The target was the Activator of Hsp90 ATPase homologue 1/2-like C-terminal domain-containing protein from Bacillales.

Target sequence: MNFDQRSVFIDADLDTVWKALTIDGSFSTWYAPGSEWTIPRLEAGEKAVFTLMPNEHNQLEEGEHVEMIFTIEEVIPNSRFSYSSDMDGLKFVFDLSPEEDGTRVHINMDGFELSLANLKAFAEGRELPNR

Starting antibody Fv, numbered sequentially along each chain: VH: EVQLVQSGAEVKKPGASVKVSCKASGYTFTDYWMYWVRQAPGQGLEWIGEIGPGDGDTNFNEKFKSRATLTVDTSTSTAYLELSSLRSEDTAVYYCARGRRFAYWGQGTLVTVSS VL: DIQMTQSPSSLSASVGDRVTITCKASQNIFFGVAWFQQKPGKAPKGLIYSSDIRESGVPSRFSGSGSGTDFTLTISSLQPEDFATYYCQQAGVNHYTFGQGTKVEIK

Computed backbone of the complex, before any changes:
């Protein structure tokens, strides 16, 4: 068993997984396909915007969208990417650790199993399991 | 220590099938994809396909898709390549490799296809 | 599929020479390329991944560079044990492609 609710093992090196997490457009691709992250600068203190579009996992209707504004907290290359919601201060933390020639990714909360499976597939160069 | 130990050399006639094994040790078998690559005498490396031992999912070089079968036996930590309808141009050393980085390779299995 | 074309296909060099091998992709490469060394009768050995990161235990005389479609492996001062065939490799979605190889021979 190489999954739990908050972590996934990825058969890819730290650099590859870091790029999948942090390169503009890559995050948008796997995190919630059909919705978009906008991250003009990947630096602590900068803003990131997530534009949530209607999908099968939410109750948004056609023509609706929700913009969520986040502040980037930590950018520690190949180790940690974190950000917090400007609305309520909830902090999201992705941690990377090496395991042989692969990478374990951990997030600090439940509810990301589908997104973590997508991250695994994306970083391994495979089709996403969850759209 | 990660090790990939492959089955011994095979001699086959055209039209036959061959099944090459790759026994893995020293790591969690289901954590890494297994890759198959061949090399004809005097030629370069050619990717055949890959298998995810955790879910059994496979992908193939289109050239081999109709003739190649990849399987795993997780109870013995062994991966298998079966290639059918063999031709003389299938004469090659067949390698297994572990992980997307191809960091670990088996010793190779020579398959000779001749009349 | 992405095609990988190496140049030159072979070269002759002396111990101490600087050797440069290039690899050109038919399309942009998102995750970069890997480089492998192979000696006769042996399985390939990884040298470089993600275009410029050396594998553990690989001597510092080996370096990789490049982005997009153009990638380079450099051996800054060729040693007797470096006479081998070198391959570049890329990973696409559900697909892997090797270059045709570059044989480095003793002059």
């Amino acid at each position: 068993m190489n999954f739990d609710q908050r972590s996934v093992f990825i058969d890819a090196d730290l650099d590859t997984v870091w790029k999948a997490l942090t390169i503009d457009g890559s995050f948008s691709t796997w995190y919630a396909p059909g919705s978009e992250w906008t991250i003009p600068r990947l630096e602590a203190g900068e803003k990131a915007v997530f534009t949530l579009m209607p999908n099968e996992h939410n109750q948004l209707e056609e023509g609706e969208h929700v913009e969520m504004i986040f502040t980037i907290e930590e950018v520690i290359p190949n180790s940690r990417f974190s950000y917090s919601s400007d609305m309520d201060g909830l902090k999201f933390v992705f941690d990377l650790s090496p395991e042989e020639d692969g990478t374990r990714v951990h997030i600090n909360m439940d509810g990301f199993e589908l997104s973590l499976a997508n991250l695994k597939a994306f970083a391994e160069g495979r089709e996403l399991p969850n759209r | 220590e990660v090790q990939l130990v492959q089955s011994g050399a095979e001699v086959k006639k055209p039209g036959a099938s061959v099944k090459v094994s790759c026994k893995a040790s020293g790591y969690t078998f289901t954590d890494y994809w297994m890759y198959w690559v061949r090399q004809a005498p005097g030629q370069g490396l050619e990717w055949i396909g890959e298998i995810g031992p955790g879910d059994g999912d496979t992908n193939f070089n289109e050239k081999f898709k109709s003739r190649a079968t990849l399987t795993v036996d997780t109870s013995t930590s062994t991966a298998y390549l079966e290639l059918s309808s063999l031709r003389s141009e299938d004469t090659a050393v067949y390698y297994c490799a572990r992980g997307r980085r191809f960091a670990y390779w088996g010793q190779g299995t020579l398959v000779t296809v001749s009349s | 599929d992405i095609q990988m074309t190496q140049s030159p296909s072979s070269l002759s060099a002396s111990v101490g020479d600087r050797v440069t091998i290039t690899c050109k992709a038919s399309q942009n490469i998102f995750f970069g390329v890997a480089w492998f060394q192979q000696k006769p009768g042996k399985a390939p050995k990884g040298l470089i991944y993600s275009s410029d990161i050396r594998e553990s235990g690989v001597p510092s005389r080996f370096s990789g560079s490049g982005s997009g479609t153009d990638f380079t492996l450099t051996i800054s001062s060729l040693q007797p044990e470096d006479f081998a065939t070198y391959y570049c490799q890329q990973a696409g979605v559900n697909h892997y492609t090797f270059g045709q190889g570059t044989k480095v021979e003793i002059k």

All structures and outcomes described here were computed, and none was measured in an experiment.

The heavy Y35Q + N59Y + G99N variant was predicted to bind about as well as the starting design, which remained the working design. Heavy Tyr35 lost its hydrogen bond to target Arg126 on becoming glutamine, while positions 59 and 99 stayed at the margin of the interface. Heavy Arg98 also lost its salt bridge to target Glu100, suggesting that these bonds were individually dispensable.

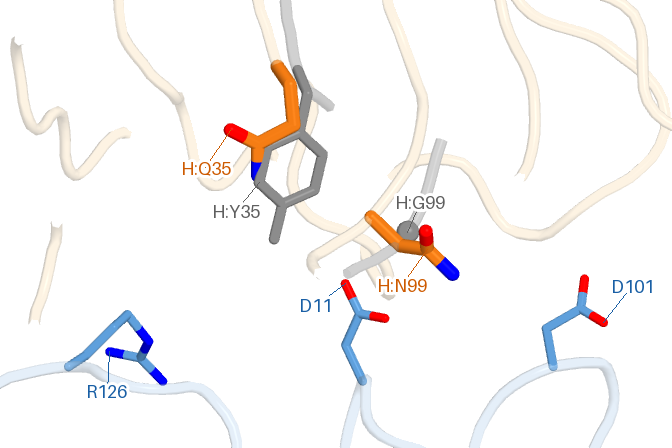
Heavy G99N and Y35Q are shown near target Asp11, Asp101 and Arg126, with old side chains gray, new ones orange and target residues blue. These views use one predicted model apiece and draw its polar contacts as dashes; the discussion ignores those that don't recur across predictions.

Heavy Y32H was a large predicted regression. Tyr32, in CDR-H1, had rested against target Phe9, Asp11 and Asp101, and hydrogen bonded to Glu100 and the Glu99 backbone. With histidine, the complex could not be placed reliably. The smaller, more polar ring probably covered this patch less well.

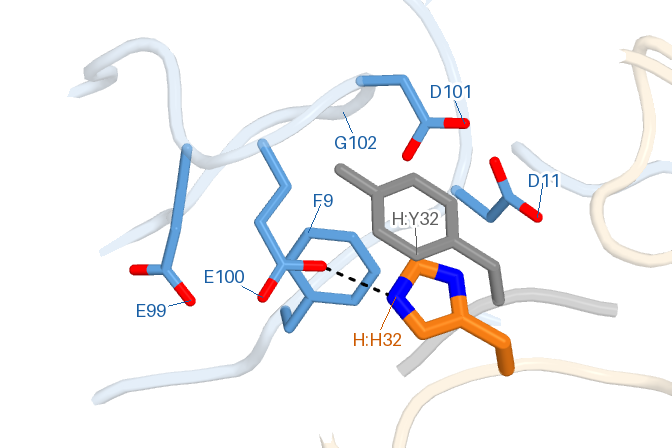
Heavy Y32H is shown with target Phe9, Asp11 and Glu99 through Gly102.

The modelled consequence of heavy Y32N + light V93L was greatly weakened binding. No dependable arrangement of the complex emerged. Light Val93 had only grazed target Gly125, so removal of the heavy Tyr32 ring was the likelier cause, although the mutations were not separated.

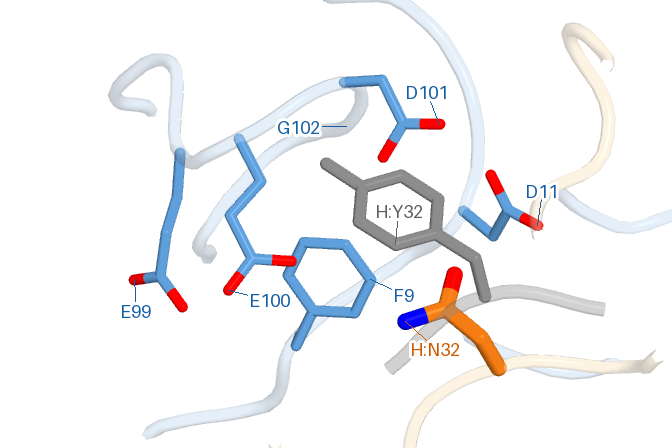
Heavy Y32N is shown beside target Phe9, Asp11 and Glu99 through Gly102.

For heavy W33R + R98H + R100K, the predicted outcome was a severe loss. Heavy Trp33 had lain against target Arg126, Arg98 had paired with Glu100 and Asp101, and Arg100 had contacted Asp11 and Glu124. The variant's position on the target was uncertain. An arginine facing target Arg126 could be repulsive, and histidine is a poor salt-bridge partner because it is mostly neutral, but no single mutation could be blamed.

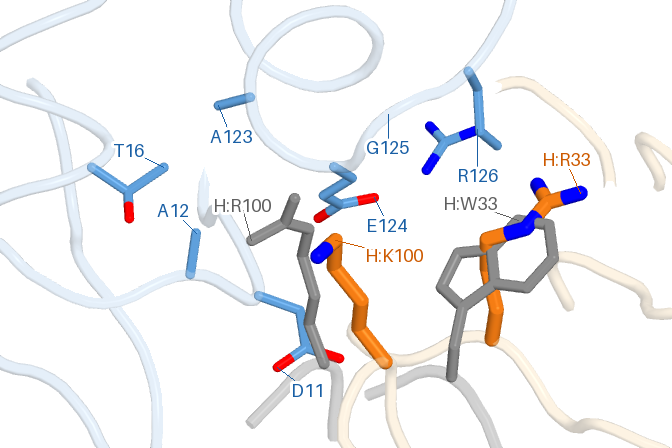
Heavy R100K and W33R are shown with target Asp11, Ala12, Thr16 and Ala123 through Arg126.

With light S50G + N94D, computed binding was sharply diminished. Light Ser50 had touched target Asp15, and Asn94 had made a backbone hydrogen bond with Gly125. No reliable complex was obtained. Glycine removed a side chain and aspartate added negative charge near target Glu127, either of which might have mattered.

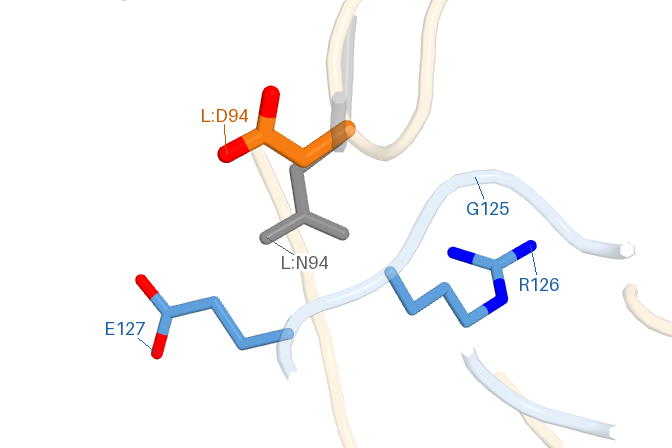
Light N94D is shown near target Gly125, Arg126 and Glu127, with the variant laid onto the earlier design's pose.

By the model's reckoning, heavy G26L + Y27F + Y32L was a far weaker binder than the working design. Heavy Gly26 and Tyr27 had merely brushed target Glu100, whereas Tyr32 had made extensive contacts. The docking became uncertain, hinting that a branched hydrophobic side chain could not replace the flat ring, though the other mutations might have distorted the loop.

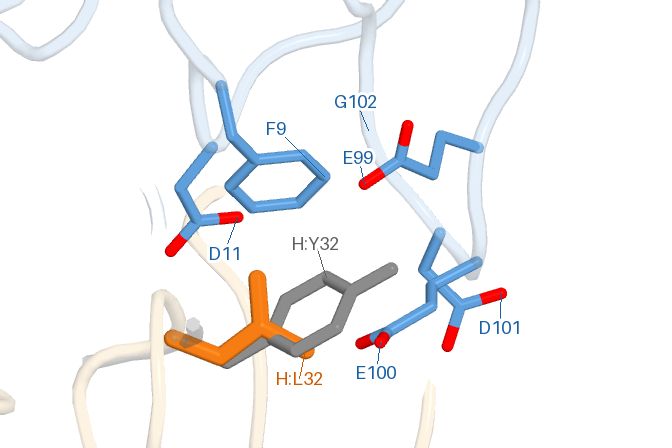
Heavy Y32L is shown with target Phe9, Asp11 and Glu99 through Gly102.

The heavy R98V variant was also predicted to bind far more weakly. Arg98, at the base of CDR-H3, had formed salt bridges with target Glu100 and Asp101, and without it the complex was poorly defined. Valine has neither the charge nor the reach to meet these carboxylates. This isolated mutation was direct evidence for the importance of the arginine.

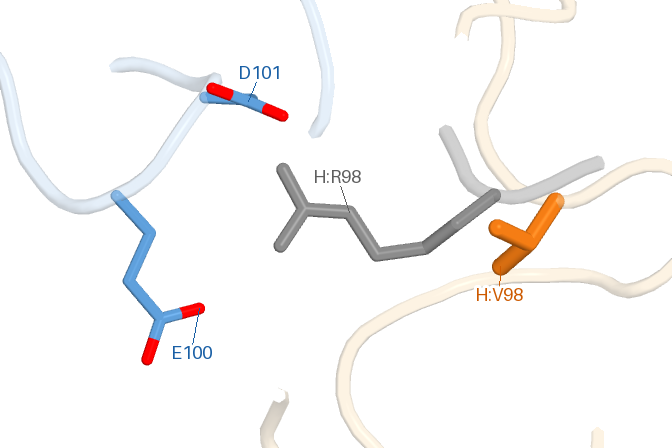
Heavy R98V is shown facing target Glu100 and Asp101.

Light F31N + S50L + N94E marked a steep predicted decline. It removed the ring of light Phe31 from target Thr16, put a hydrophobic side chain where Ser50 had met Asp15, and introduced an acid near Glu127. Each was a plausible liability, but without a trustworthy structure they could not be distinguished.

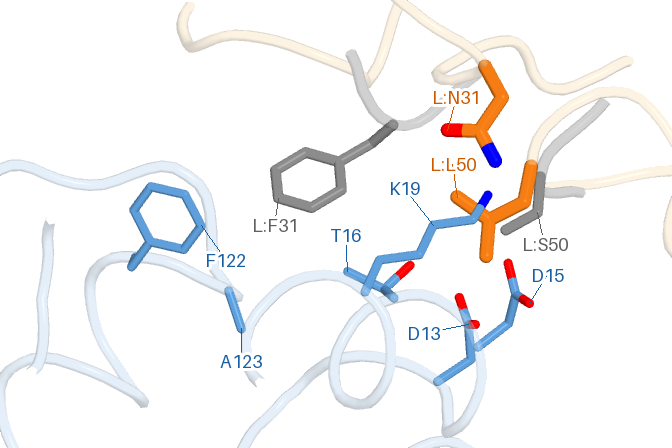
Light S50L and F31N, laid onto the earlier design's pose, are shown with target Asp13, Asp15, Thr16, Lys19, Phe122 and Ala123.

The expected consequence of heavy G99F + Y104M + light N94A was weakened binding. Heavy Gly99 and Tyr104 had only skimmed the target around Asp101, and alanine could in principle retain the backbone bond of light Asn94. The complex nevertheless became uncertain, which the old contacts did not explain.

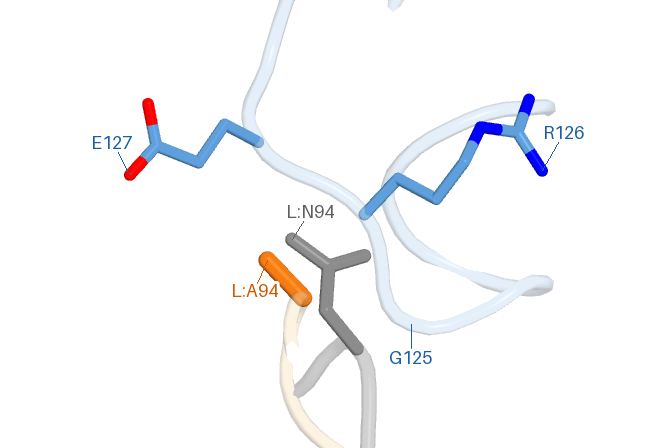
Light N94A is shown beside target Gly125, Arg126 and Glu127.

The predicted outcome of heavy D31L + G54E + light G92E was an improvement, and this variant became the working design. Heavy Asp31 had touched target Phe9 while sitting near the like charge of Glu99. Leucine removed that charge and nestled against Asn2, Phe9 and Glu100. Heavy Glu54 reached target Asn2 with a hydrogen bond where glycine had made no lasting contact, while light Glu92 remained peripheral. These gains apparently outweighed losses elsewhere, including the salt bridge from heavy Glu50 to target Arg126, but credit could not be divided.

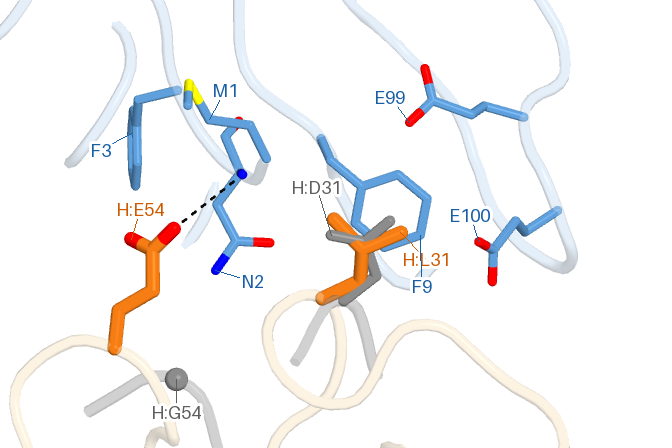
Heavy D31L and G54E are shown with target Met1, Asn2, Phe3, Phe9, Glu99 and Glu100.

With heavy Y32F + light Y96R, modelled binding was enhanced, and both mutations were carried forward. Heavy Phe32 gave up the tyrosine's hydrogen bonds but stayed against target Phe9 and Asp11, suggesting that the six-membered ring mattered more than the hydroxyl. Light Tyr96 had bonded to the backbone of target Glu124, and arginine bonded to that of Gly125 as well, despite the nearby positive charge of Arg126. The salt bridge from heavy Glu50 to Arg126 also returned. Neither mutation was tested alone.

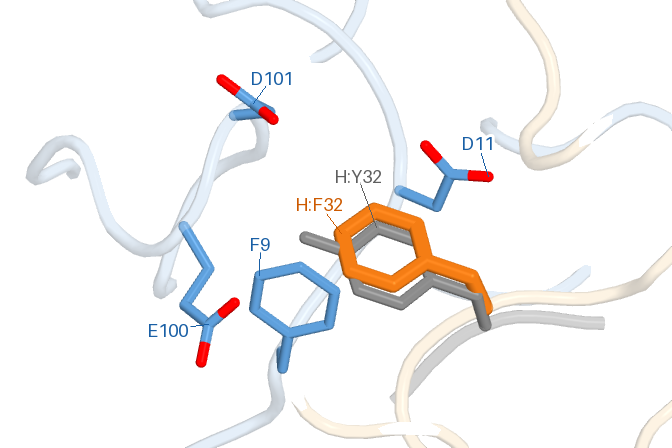
Heavy Y32F is shown with target Phe9, Asp11, Glu100 and Asp101.

By the model's reckoning, heavy F32N + Y35E bound far more weakly than the new working design. Heavy Asn32 gained a hydrogen bond to target Asp11 but lost contact with Phe9, and Leu31 came away from Asn2. Heavy Glu35 replaced the tyrosine's hydrogen bond to target Arg126 with a salt bridge. The new polar bonds apparently did not repay the lost packing or the cost of removing water from polar groups.

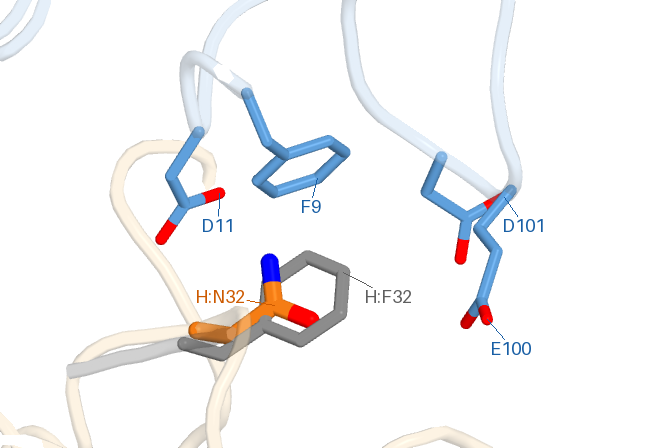
Heavy F32N is shown beside target Phe9, Asp11, Glu100 and Asp101.

The light N94L variant was a stronger predicted binder and became the working design. Asn94, in CDR-L3, had by then been hydrogen bonding to target Gly125 and Glu127 and leaning on Arg126, whereas leucine only grazed Gly125. The gain belonged to this mutation alone, yet the contacts did not explain it.

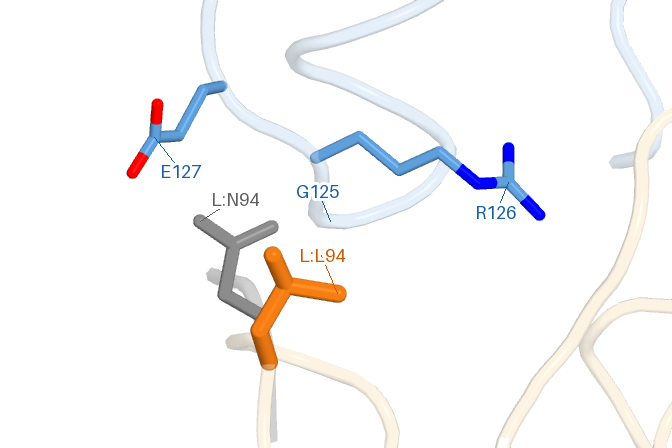
Light N94L is shown with target Gly125, Arg126 and Glu127.

Heavy F102M + light F30I + E92G was a predicted regression. Light Phe30 had covered target Lys19, Ile23 and Asp24, a surface that isoleucine scarcely reached. Heavy position 102 made no persistent target contact, and light 92 stayed marginal. Heavy Tyr35 and Glu50 lost their bonds to target Arg126, so an indirect rearrangement may have contributed.

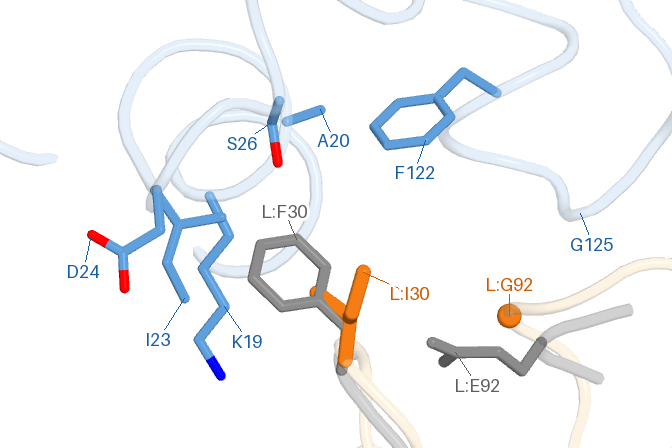
Light F30I and E92G are shown with target Lys19, Ala20, Ile23, Asp24, Ser26, Phe122 and Gly125.

The computed consequence of light F30I + S51T was roughly preserved binding, and the working design was retained. Light Ile30 again gave up most of the phenylalanine's contacts, while position 51 stayed off the target. Light Leu94 gained contacts with target Gly125 and Arg126, perhaps compensating. F30I alone therefore seemed unlikely to explain the preceding loss.

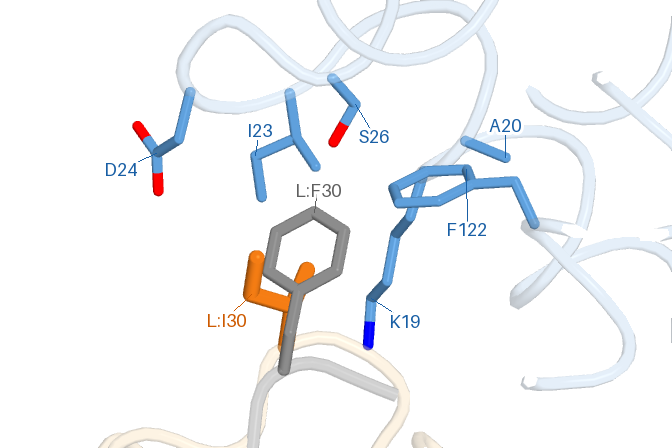
Light F30I is shown near target Lys19, Ala20, Ile23, Asp24, Ser26 and Phe122.

The best design overall carried heavy D31L + Y32F + G54E and light G92E + N94L + Y96R. It was predicted to bind far better than the start, with moderate confidence in its interface.

Final sequence: VH: EVQLVQSGAEVKKPGASVKVSCKASGYTFTLFWMYWVRQAPGQGLEWIGEIGPEDGDTNFNEKFKSRATLTVDTSTSTAYLELSSLRSEDTAVYYCARGRRFAYWGQGTLVTVSS VL: DIQMTQSPSSLSASVGDRVTITCKASQNIFFGVAWFQQKPGKAPKGLIYSSDIRESGVPSRFSGSGSGTDFTLTISSLQPEDFATYYCQQAEVLHRTFGQGTKVEIK

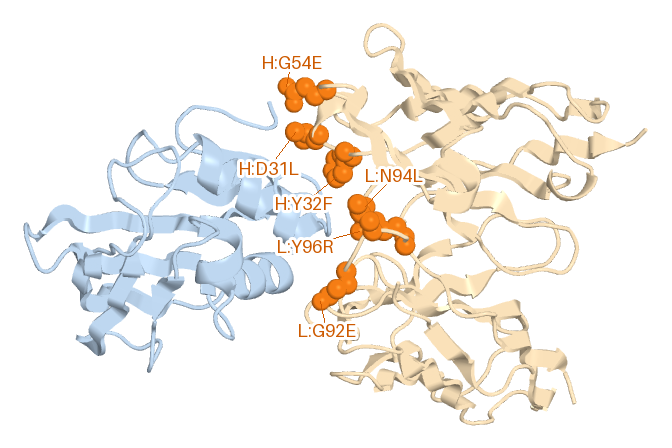
The whole final complex is shown with the target pale blue, the binder pale orange and side chains that differ from the start as orange spheres.

The predictions favored phenylalanine or tyrosine at heavy 32, against target Phe9 and Asp11, and arginine at heavy 98, facing Asp101. Leucine at heavy 31 and glutamate at heavy 54 suited the patch around target Asn2, with the evidence coming from a combined variant. Around target Glu124 to Arg126, the best design held heavy Trp33, Glu50 and Arg100 together with light Arg96, and leucine was preferred at light 94. It also kept light Phe31 against the target helix bearing Thr16 and Ser50 bonded to Asp13 and Thr16, while light 30 appeared more tolerant. The predictions argued against removing heavy Arg98, placing histidine, asparagine or leucine at heavy 32, and, less certainly, putting an acid at light 94. They did not reward extra polar bonds gained at the expense of ring packing on target Phe9.